Student: The target is an N-acetyltransferase family protein from Actinomycetota: MLVCVPTHDHLIRRAGLGDAGTIGAIYDEAIATGVATFAAGLHDADERAAWLAGRGDRAPVWVLERDGGVVAWAALAPFSHREWYDGVAEYTVYVSGTAQGAGVGGQMLDHLIGEAPALGYWKLVGMVLEGNDAGLALARRRGFREVGTHRAHGHVNGAWRDVTVVELHLEQAR
The starting minibinder is: RKLTKEERVKKFAYILAKTYSKYNGYPPFNKDGKLTKDDLKFLKEKFGDQFKEYKKNFDELKKL

A model of the two together, with the target as the first chain:
Amino acid sequence: MLVCVPTHDHLIRRAGLGDAGTIGAIYDEAIATGVATFAAGLHDADERAAWLAGRGDRAPVWVLERDGGVVAWAALAPFSHREWYDGVAEYTVYVSGTAQGAGVGGQMLDHLIGEAPALGYWKLVGMVLEGNDAGLALARRRGFREVGTHRAHGHVNGAWRDVTVVELHLEQAR
Amino acid sequence: RKLTKEERVKKFAYILAKTYSKYNGYPPFNKDGKLTKDDLKFLKEKFGDQFKEYKKNFDELKKL
């Protein structure tokens, strides 16, 4: 009998509305470090709860618990609501500063890759802000291809930043 | 400045509607943050189970 144990004890589960505060706190850290941009109107817990509630079945959010606390979250969303793009999802992964360097981002991205086919996705796309070297390295380690860089594409803290696009074509039965 | 309960309920409903429209391709809701009765009916039908935890906020919105 083989027991496959991850490098760290953890639980990955769908986010509930009770996670809105912690999801927001982790997101606020990402904004402060320049790996995400502040989204207007998503600053307080009620806004974050409404955001979680409104996403729907094809735009799920997962959290990772470690030692009884949520330390990361990840999400998929349709790349576009145009029907000929239905198989493409955008992904995001955010890890609390207290859990950096422990493989948590990889665990979350692996989870998204595993869940995406059941949601009808055959390709993941990531938008990596300039300066987010960890996010780019994570994508590379999971076999994502760098498609290219959009210059001055994302508005962050009063400046237009470059955005590198990465993609992973998911293995699937036709 | 701290928002009134009414303002919090309106903001919750507005963000919910905006999020749903973004991820599901539903046409945009009222941009000034005022939801019509038809918008509220749609949100209640679509998100009825999700509103159990926020039932008071949604019921307060109906009063407006």

Tutor: Every structure and outcome here is predicted, not measured, and real binding may differ.

Student: Does the binder swap Y20N improve recognition of the target?

Tutor: No, predicted recognition worsens sharply. Y20 forms a backbone-to-backbone hydrogen bond with target G54, whereas the variant has no reliable placement. Asparagine offers the same backbone atoms, so the ring may help hold them in position.

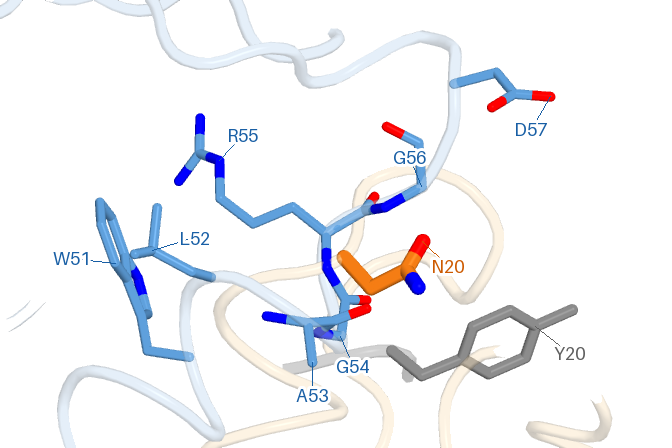
Y20N overlaid on the earlier pose near target G54 and R55, with the old side chain gray, the new one orange and target residues blue. In every panel, a dashed line is a polar contact in that particular model; the text counts only contacts that most of the models share.

Student: Is the F12V and I15N variant expected to keep, gain or lose binding?

Tutor: Likely to lose it. In the binder's first helix, F12 rests on target A49 and A50, and I15 on target E47, A50 and W51. The new contacts are uncertain, but smaller or more polar side chains may cover this patch poorly.

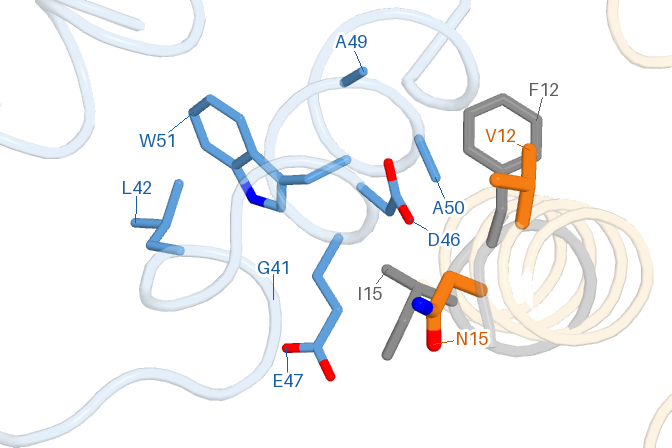
F12V and I15N beside target E47, A49, A50 and W51.

Student: With R8K and Y54I, is binding stronger or weaker?

Tutor: Much weaker, by prediction. R8 forms a salt bridge with target D46, while Y54, in the binder's second helix, lies against target L17 and A49. The variant's position is unclear, and either shortened side chain could be responsible.

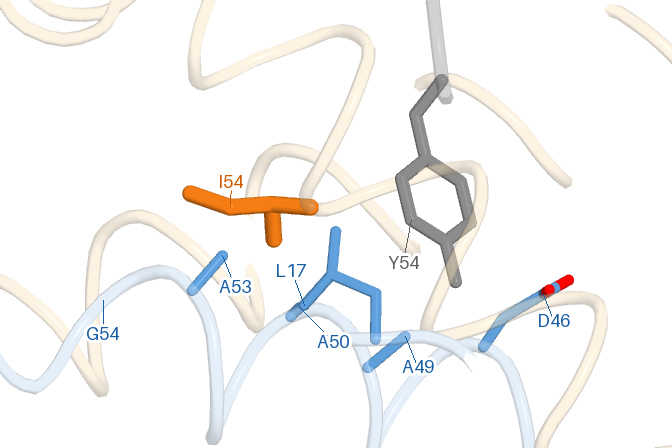
Y54I overlaid on the earlier pose near target L17, D46 and A49.

Student: Do L16I and E53F improve recognition?

Tutor: No, modelled recognition worsens. L16 sits against target A53, and binder E53 only grazes target L17 and G18. Isoleucine branches closer to the backbone and may fit less well, but there is no trustworthy new arrangement to confirm that.

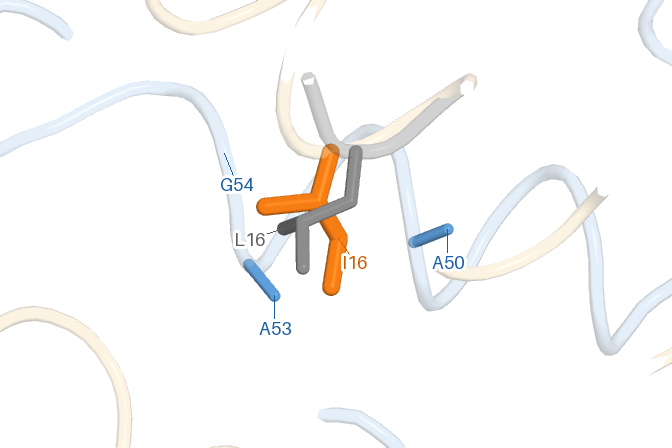
L16I beside target A50, A53 and G54.

Student: Should K11N with L16A keep, gain or lose binding?

Tutor: It is expected to lose a great deal. K11 pairs with the target's acidic D44 and E47. The variant cannot be placed with confidence, but it removes that positive charge and most of the side chain meeting target A53.

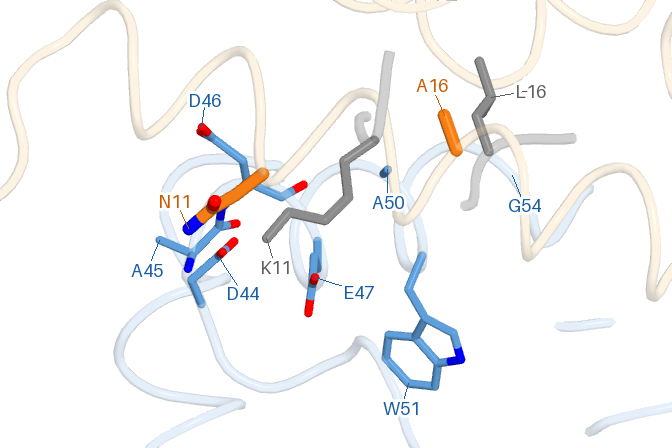
K11N and L16A overlaid on the earlier pose near target D44, E47 and A50.

Student: Stronger or weaker for I15A with Y23N?

Tutor: Weaker, in the prediction. Y23 hydrogen-bonds to target R55 and lies against R55, A59 and A77. The new geometry is unresolved; asparagine probably cannot span that surface, though trimming binder I15 may also matter.

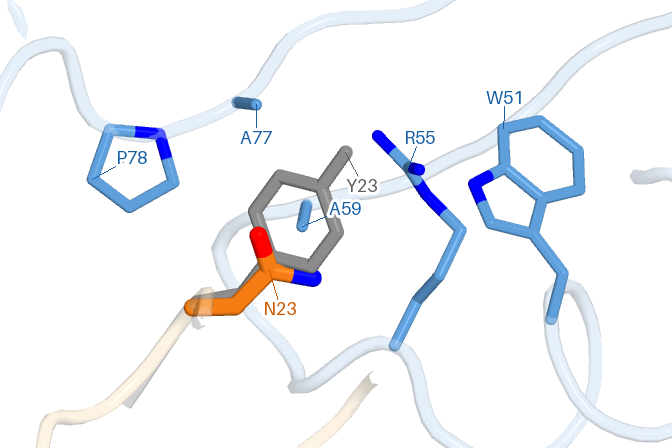
Y23N beside target R55, A59 and A77.

Student: Do F12I and T19N give better recognition?

Tutor: No, it is predicted to be far worse. T19 nestles against target W51, G54 and R55, and F12 covers two target alanines. Losing threonine's methyl group or the aromatic ring could spoil the fit, but no dependable pose emerges.

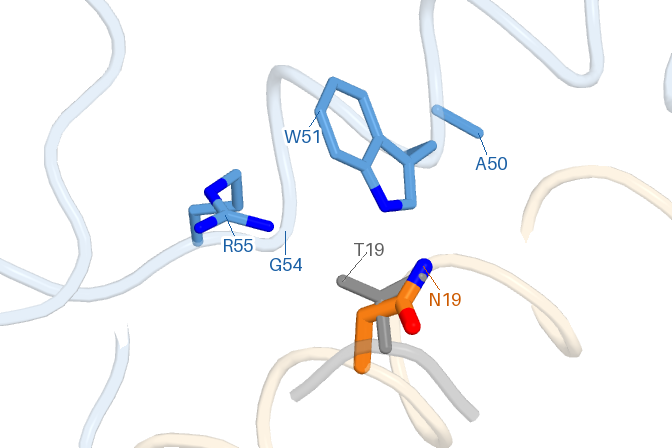
T19N beside target W51, G54 and R55.

Student: What is expected of I15V with L16G: binding kept, gained or lost?

Tutor: Likely lost, with the new contacts left in doubt. Both swaps remove carbon that meets the target helix around A50 and A53, and glycine may also loosen the binder's own helix.

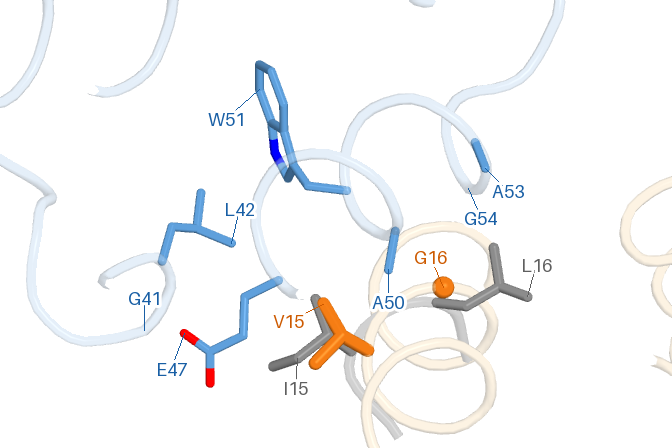
I15V and L16G beside target A50, W51 and A53.

Student: Which word fits F12G with Y23F, stronger or weaker?

Tutor: Weaker, by a large predicted margin. The variant lacks both the ring over target A49 and A50 and the hydroxyl that presumably bonds to target R55. Its placement is uncertain, and the two effects cannot be separated.

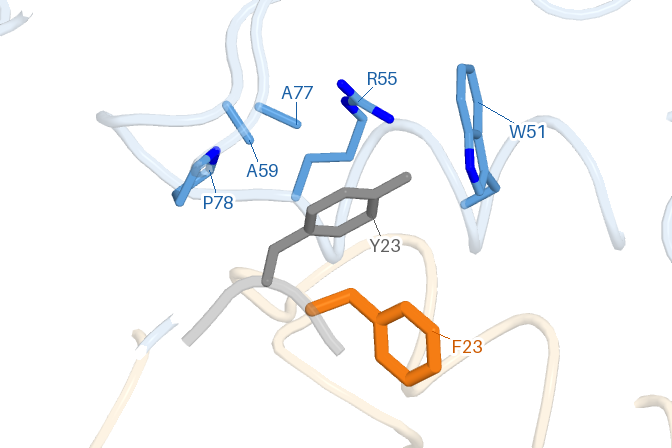
Y23F overlaid on the earlier pose near target R55, A59 and A77.

Student: Does F47S improve recognition?

Tutor: No, computed recognition declines. Binder F47 lies on target G54, where the absence of a side chain lets a ring approach closely. Serine is plausibly too small and polar to substitute, although its position is unsettled.

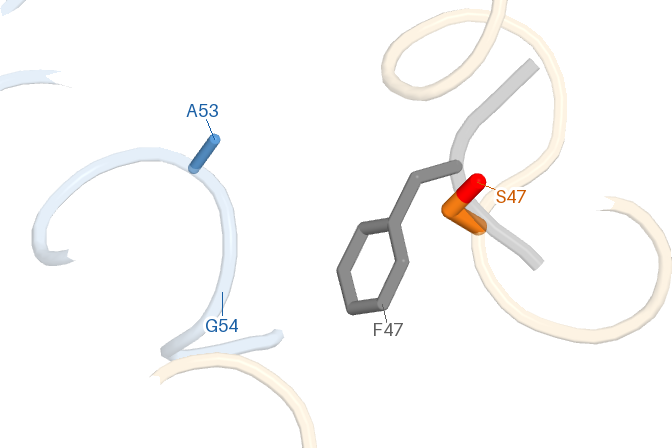
F47S overlaid on the earlier pose near target A53 and G54.

Student: Would F12W with L16A keep, gain or lose binding?

Tutor: The prediction is a loss. The original pair covers target A49, A50 and A53, while the variant finds no convincing fit. A larger ring apparently fails to offset the smaller neighbour, or is itself unwelcome.

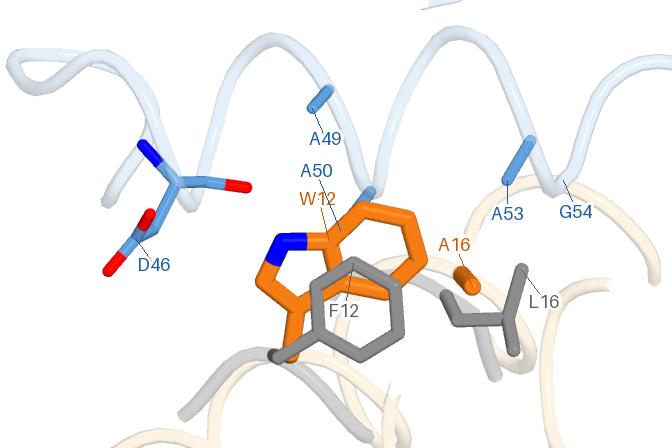
F12W and L16A beside target A49, A50 and A53.

Student: Is binding stronger or weaker with F12Q and I15Y?

Tutor: Far weaker, as modelled. Both original side chains make nonpolar contact with target A50. Glutamine may be too polar or tyrosine too bulky, but the new complex is too uncertain to tell.

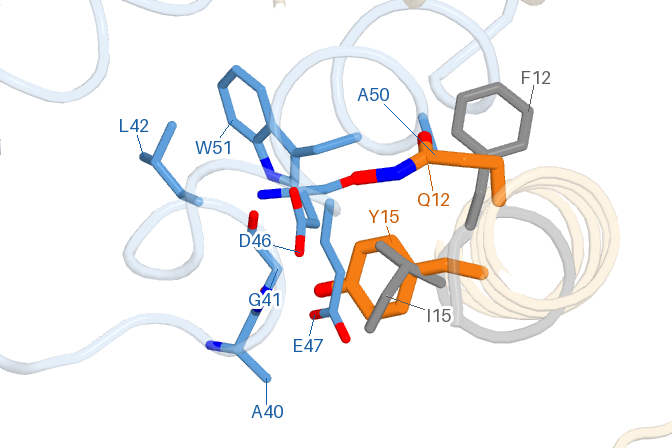
F12Q and I15Y beside target E47, A50 and W51.

Student: Do Y23H and F47Y improve recognition?

Tutor: No, predicted recognition falls steeply. The original rings meet target R55 and G54, respectively, and their replacements cannot be reliably located. Aromatic character alone seems insufficient at one or both positions. The starting design remains the incumbent.

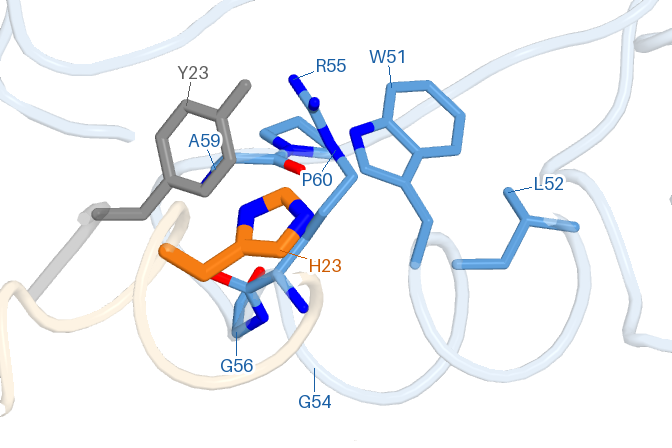
Y23H overlaid on the earlier pose near target W51, R55 and A59.

Student: Is P28L expected to keep, gain or lose binding?

Tutor: Likely to gain it, so this becomes the incumbent. Neither residue at this binder loop position steadily touches the target. Elsewhere, binder K22 gains a backbone hydrogen bond with target H81, binder Y54 bonds to target D46, and binder I15 leaves target W51. Replacing rigid proline may let the helices resettle, but local contacts do not explain the gain.

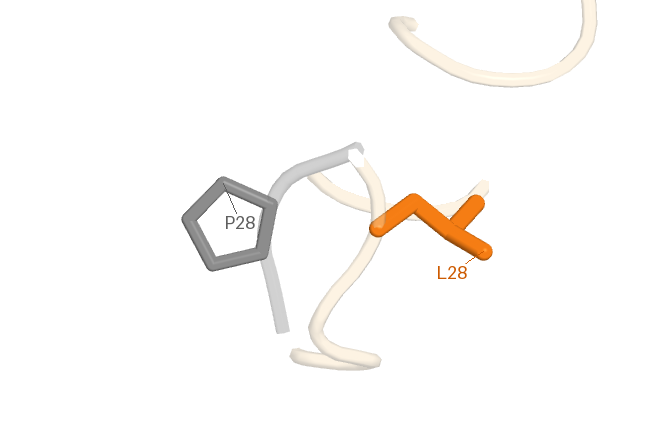
P28L with the old binder overlaid on the new pose and no target residue close enough to draw.

Student: Stronger or weaker with K11D?

Tutor: Predicted to be weaker. In the incumbent, K11 forms a salt bridge with target D44 and leans on target E47. Aspartate instead puts a negative charge near E47, suggesting repulsion. Binder I15 regains target W51, but hydrogen bonds from binder N24 to the target's R55 backbone and binder Y54 to target D46 disappear.

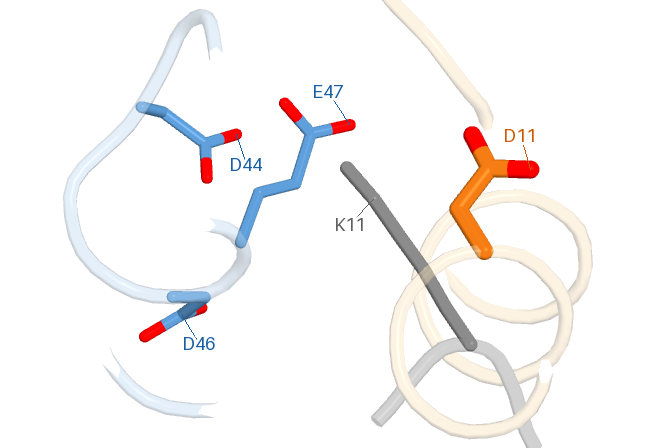
K11D beside target D44, D46 and E47.

Student: Does L16W improve recognition?

Tutor: No, modelled recognition worsens. Leucine touches target A53; tryptophan keeps that contact, bonds to the A53 backbone and reaches target G54. However, binder Y54 loses its hydrogen bond and packing with target D46. The added bulk may cost more elsewhere than it earns locally.

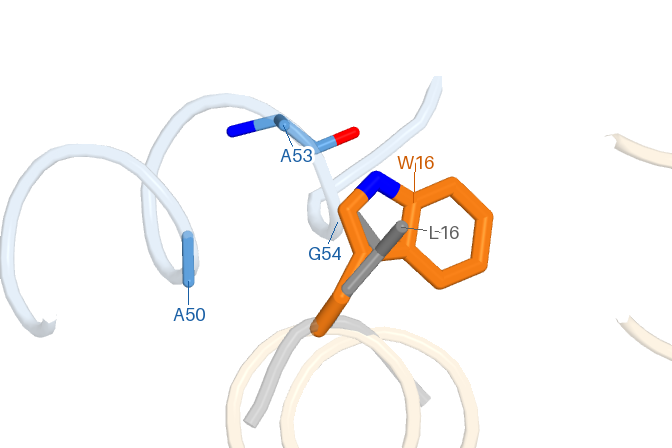
L16W beside target A50, A53 and G54.

Student: Should I15A with L61F keep, gain or lose binding?

Tutor: It is expected to gain, and both swaps join P28L in the incumbent. A15 keeps contact with target E47 but gives up target A50. Where L61 has no steady contact, F61 reaches target L17 and A49. Binder Y23 also gains a hydrogen bond to target W51, and binder L64 meets target G21. The broader interface may explain the gain, though neither swap is tested alone.

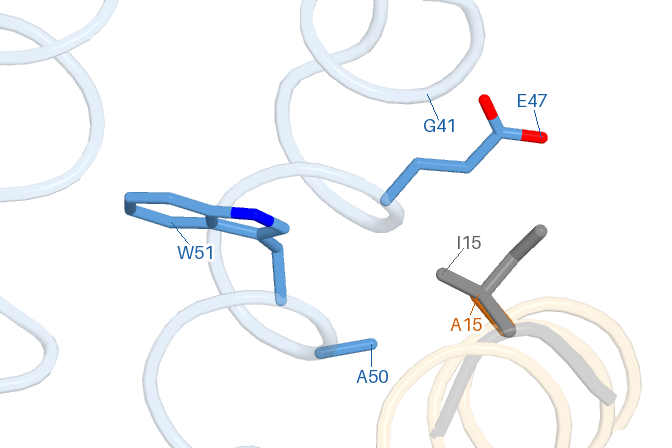
I15A beside target E47, A50 and W51.

Student: Pick the word for F61I with L64T: stronger or weaker?

Tutor: Stronger, by prediction, and both are carried forward. I61 keeps target A49 and trades target L17 for A45. T64 still rests on target G21, and its hydrogen bond to target R48 replaces the backbone bond made by L64. A compact hydrophobic group and a polar end may suit this surface, but the credit belongs to the pair.

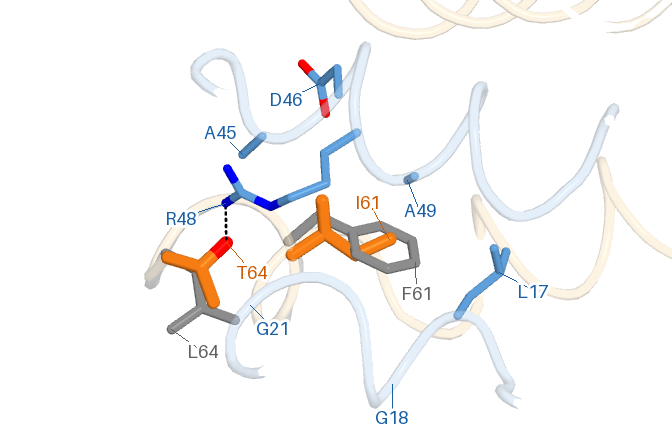
F61I and L64T beside target G21, A45, R48 and A49.

Student: Does F12Q alone improve recognition?

Tutor: No, it is predicted to worsen. Glutamine bonds to the target's D46 backbone but abandons the ring's packing on target A49 and A50. Binder F51 and Y54 pick up target L17 and A53, respectively, while binder Y23 loses its bond to target W51, and binder L16 and Q50 leave target G54 and A53. The new bond seems a poor exchange for nonpolar cover.

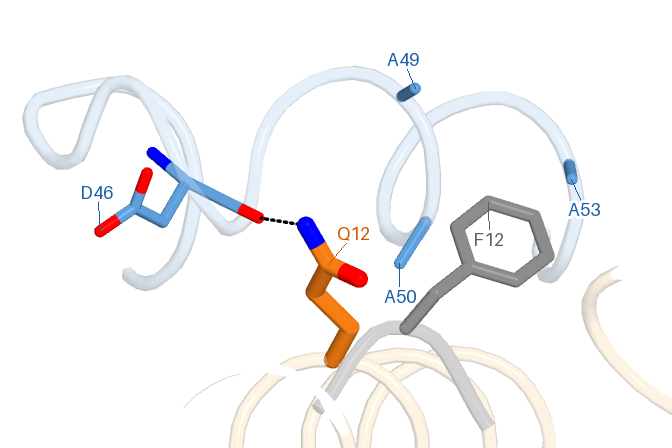
F12Q beside target D46, A49 and A50.

Student: Which design comes out best overall?

Tutor: The incumbent carrying I15A, P28L, L61I and L64T, which has a confidently modelled interface and is predicted to bind far better than the start: RKLTKEERVKKFAYALAKTYSKYNGYPLFNKDGKLTKDDLKFLKEKFGDQFKEYKKNFDEIKKT

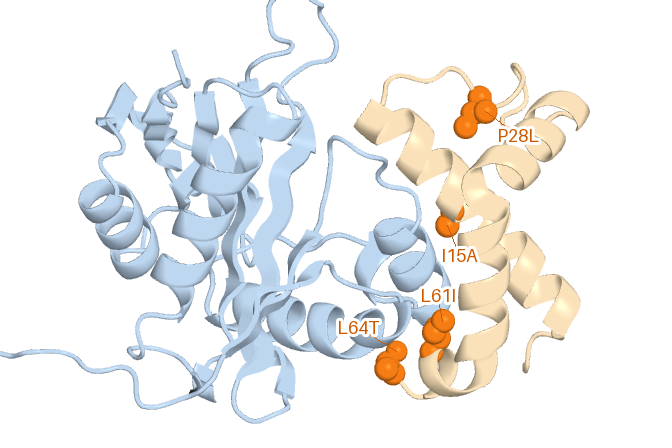
The whole final complex, with the target pale blue, the binder pale orange and side chains that differ from the start as orange spheres.

Student: What does this target want from a binder?

Tutor: The predictions favor positive charge facing its acidic patch, with binder K11 at target D44 and, less directly tested, binder R8 at target D46. They favor nonpolar cover over target A49, A50, A53 and G54 from binder F12, L16 and F47. Binder Y20 supplies a backbone bond, while binder T19 and Y23 fit around target W51 and R55, although those two are changed only in paired swaps.

Leucine is favored at binder position 28, apparently indirectly. Alanine at 15, a compact hydrophobic residue at 61 and threonine at 64 work in combination. The predictions discourage negative charge at 11, glutamine at 12, tryptophan at 16, and small polar replacements for the rings at 20 and 47. An extra hydrogen bond need not help if existing contacts are lost to make it.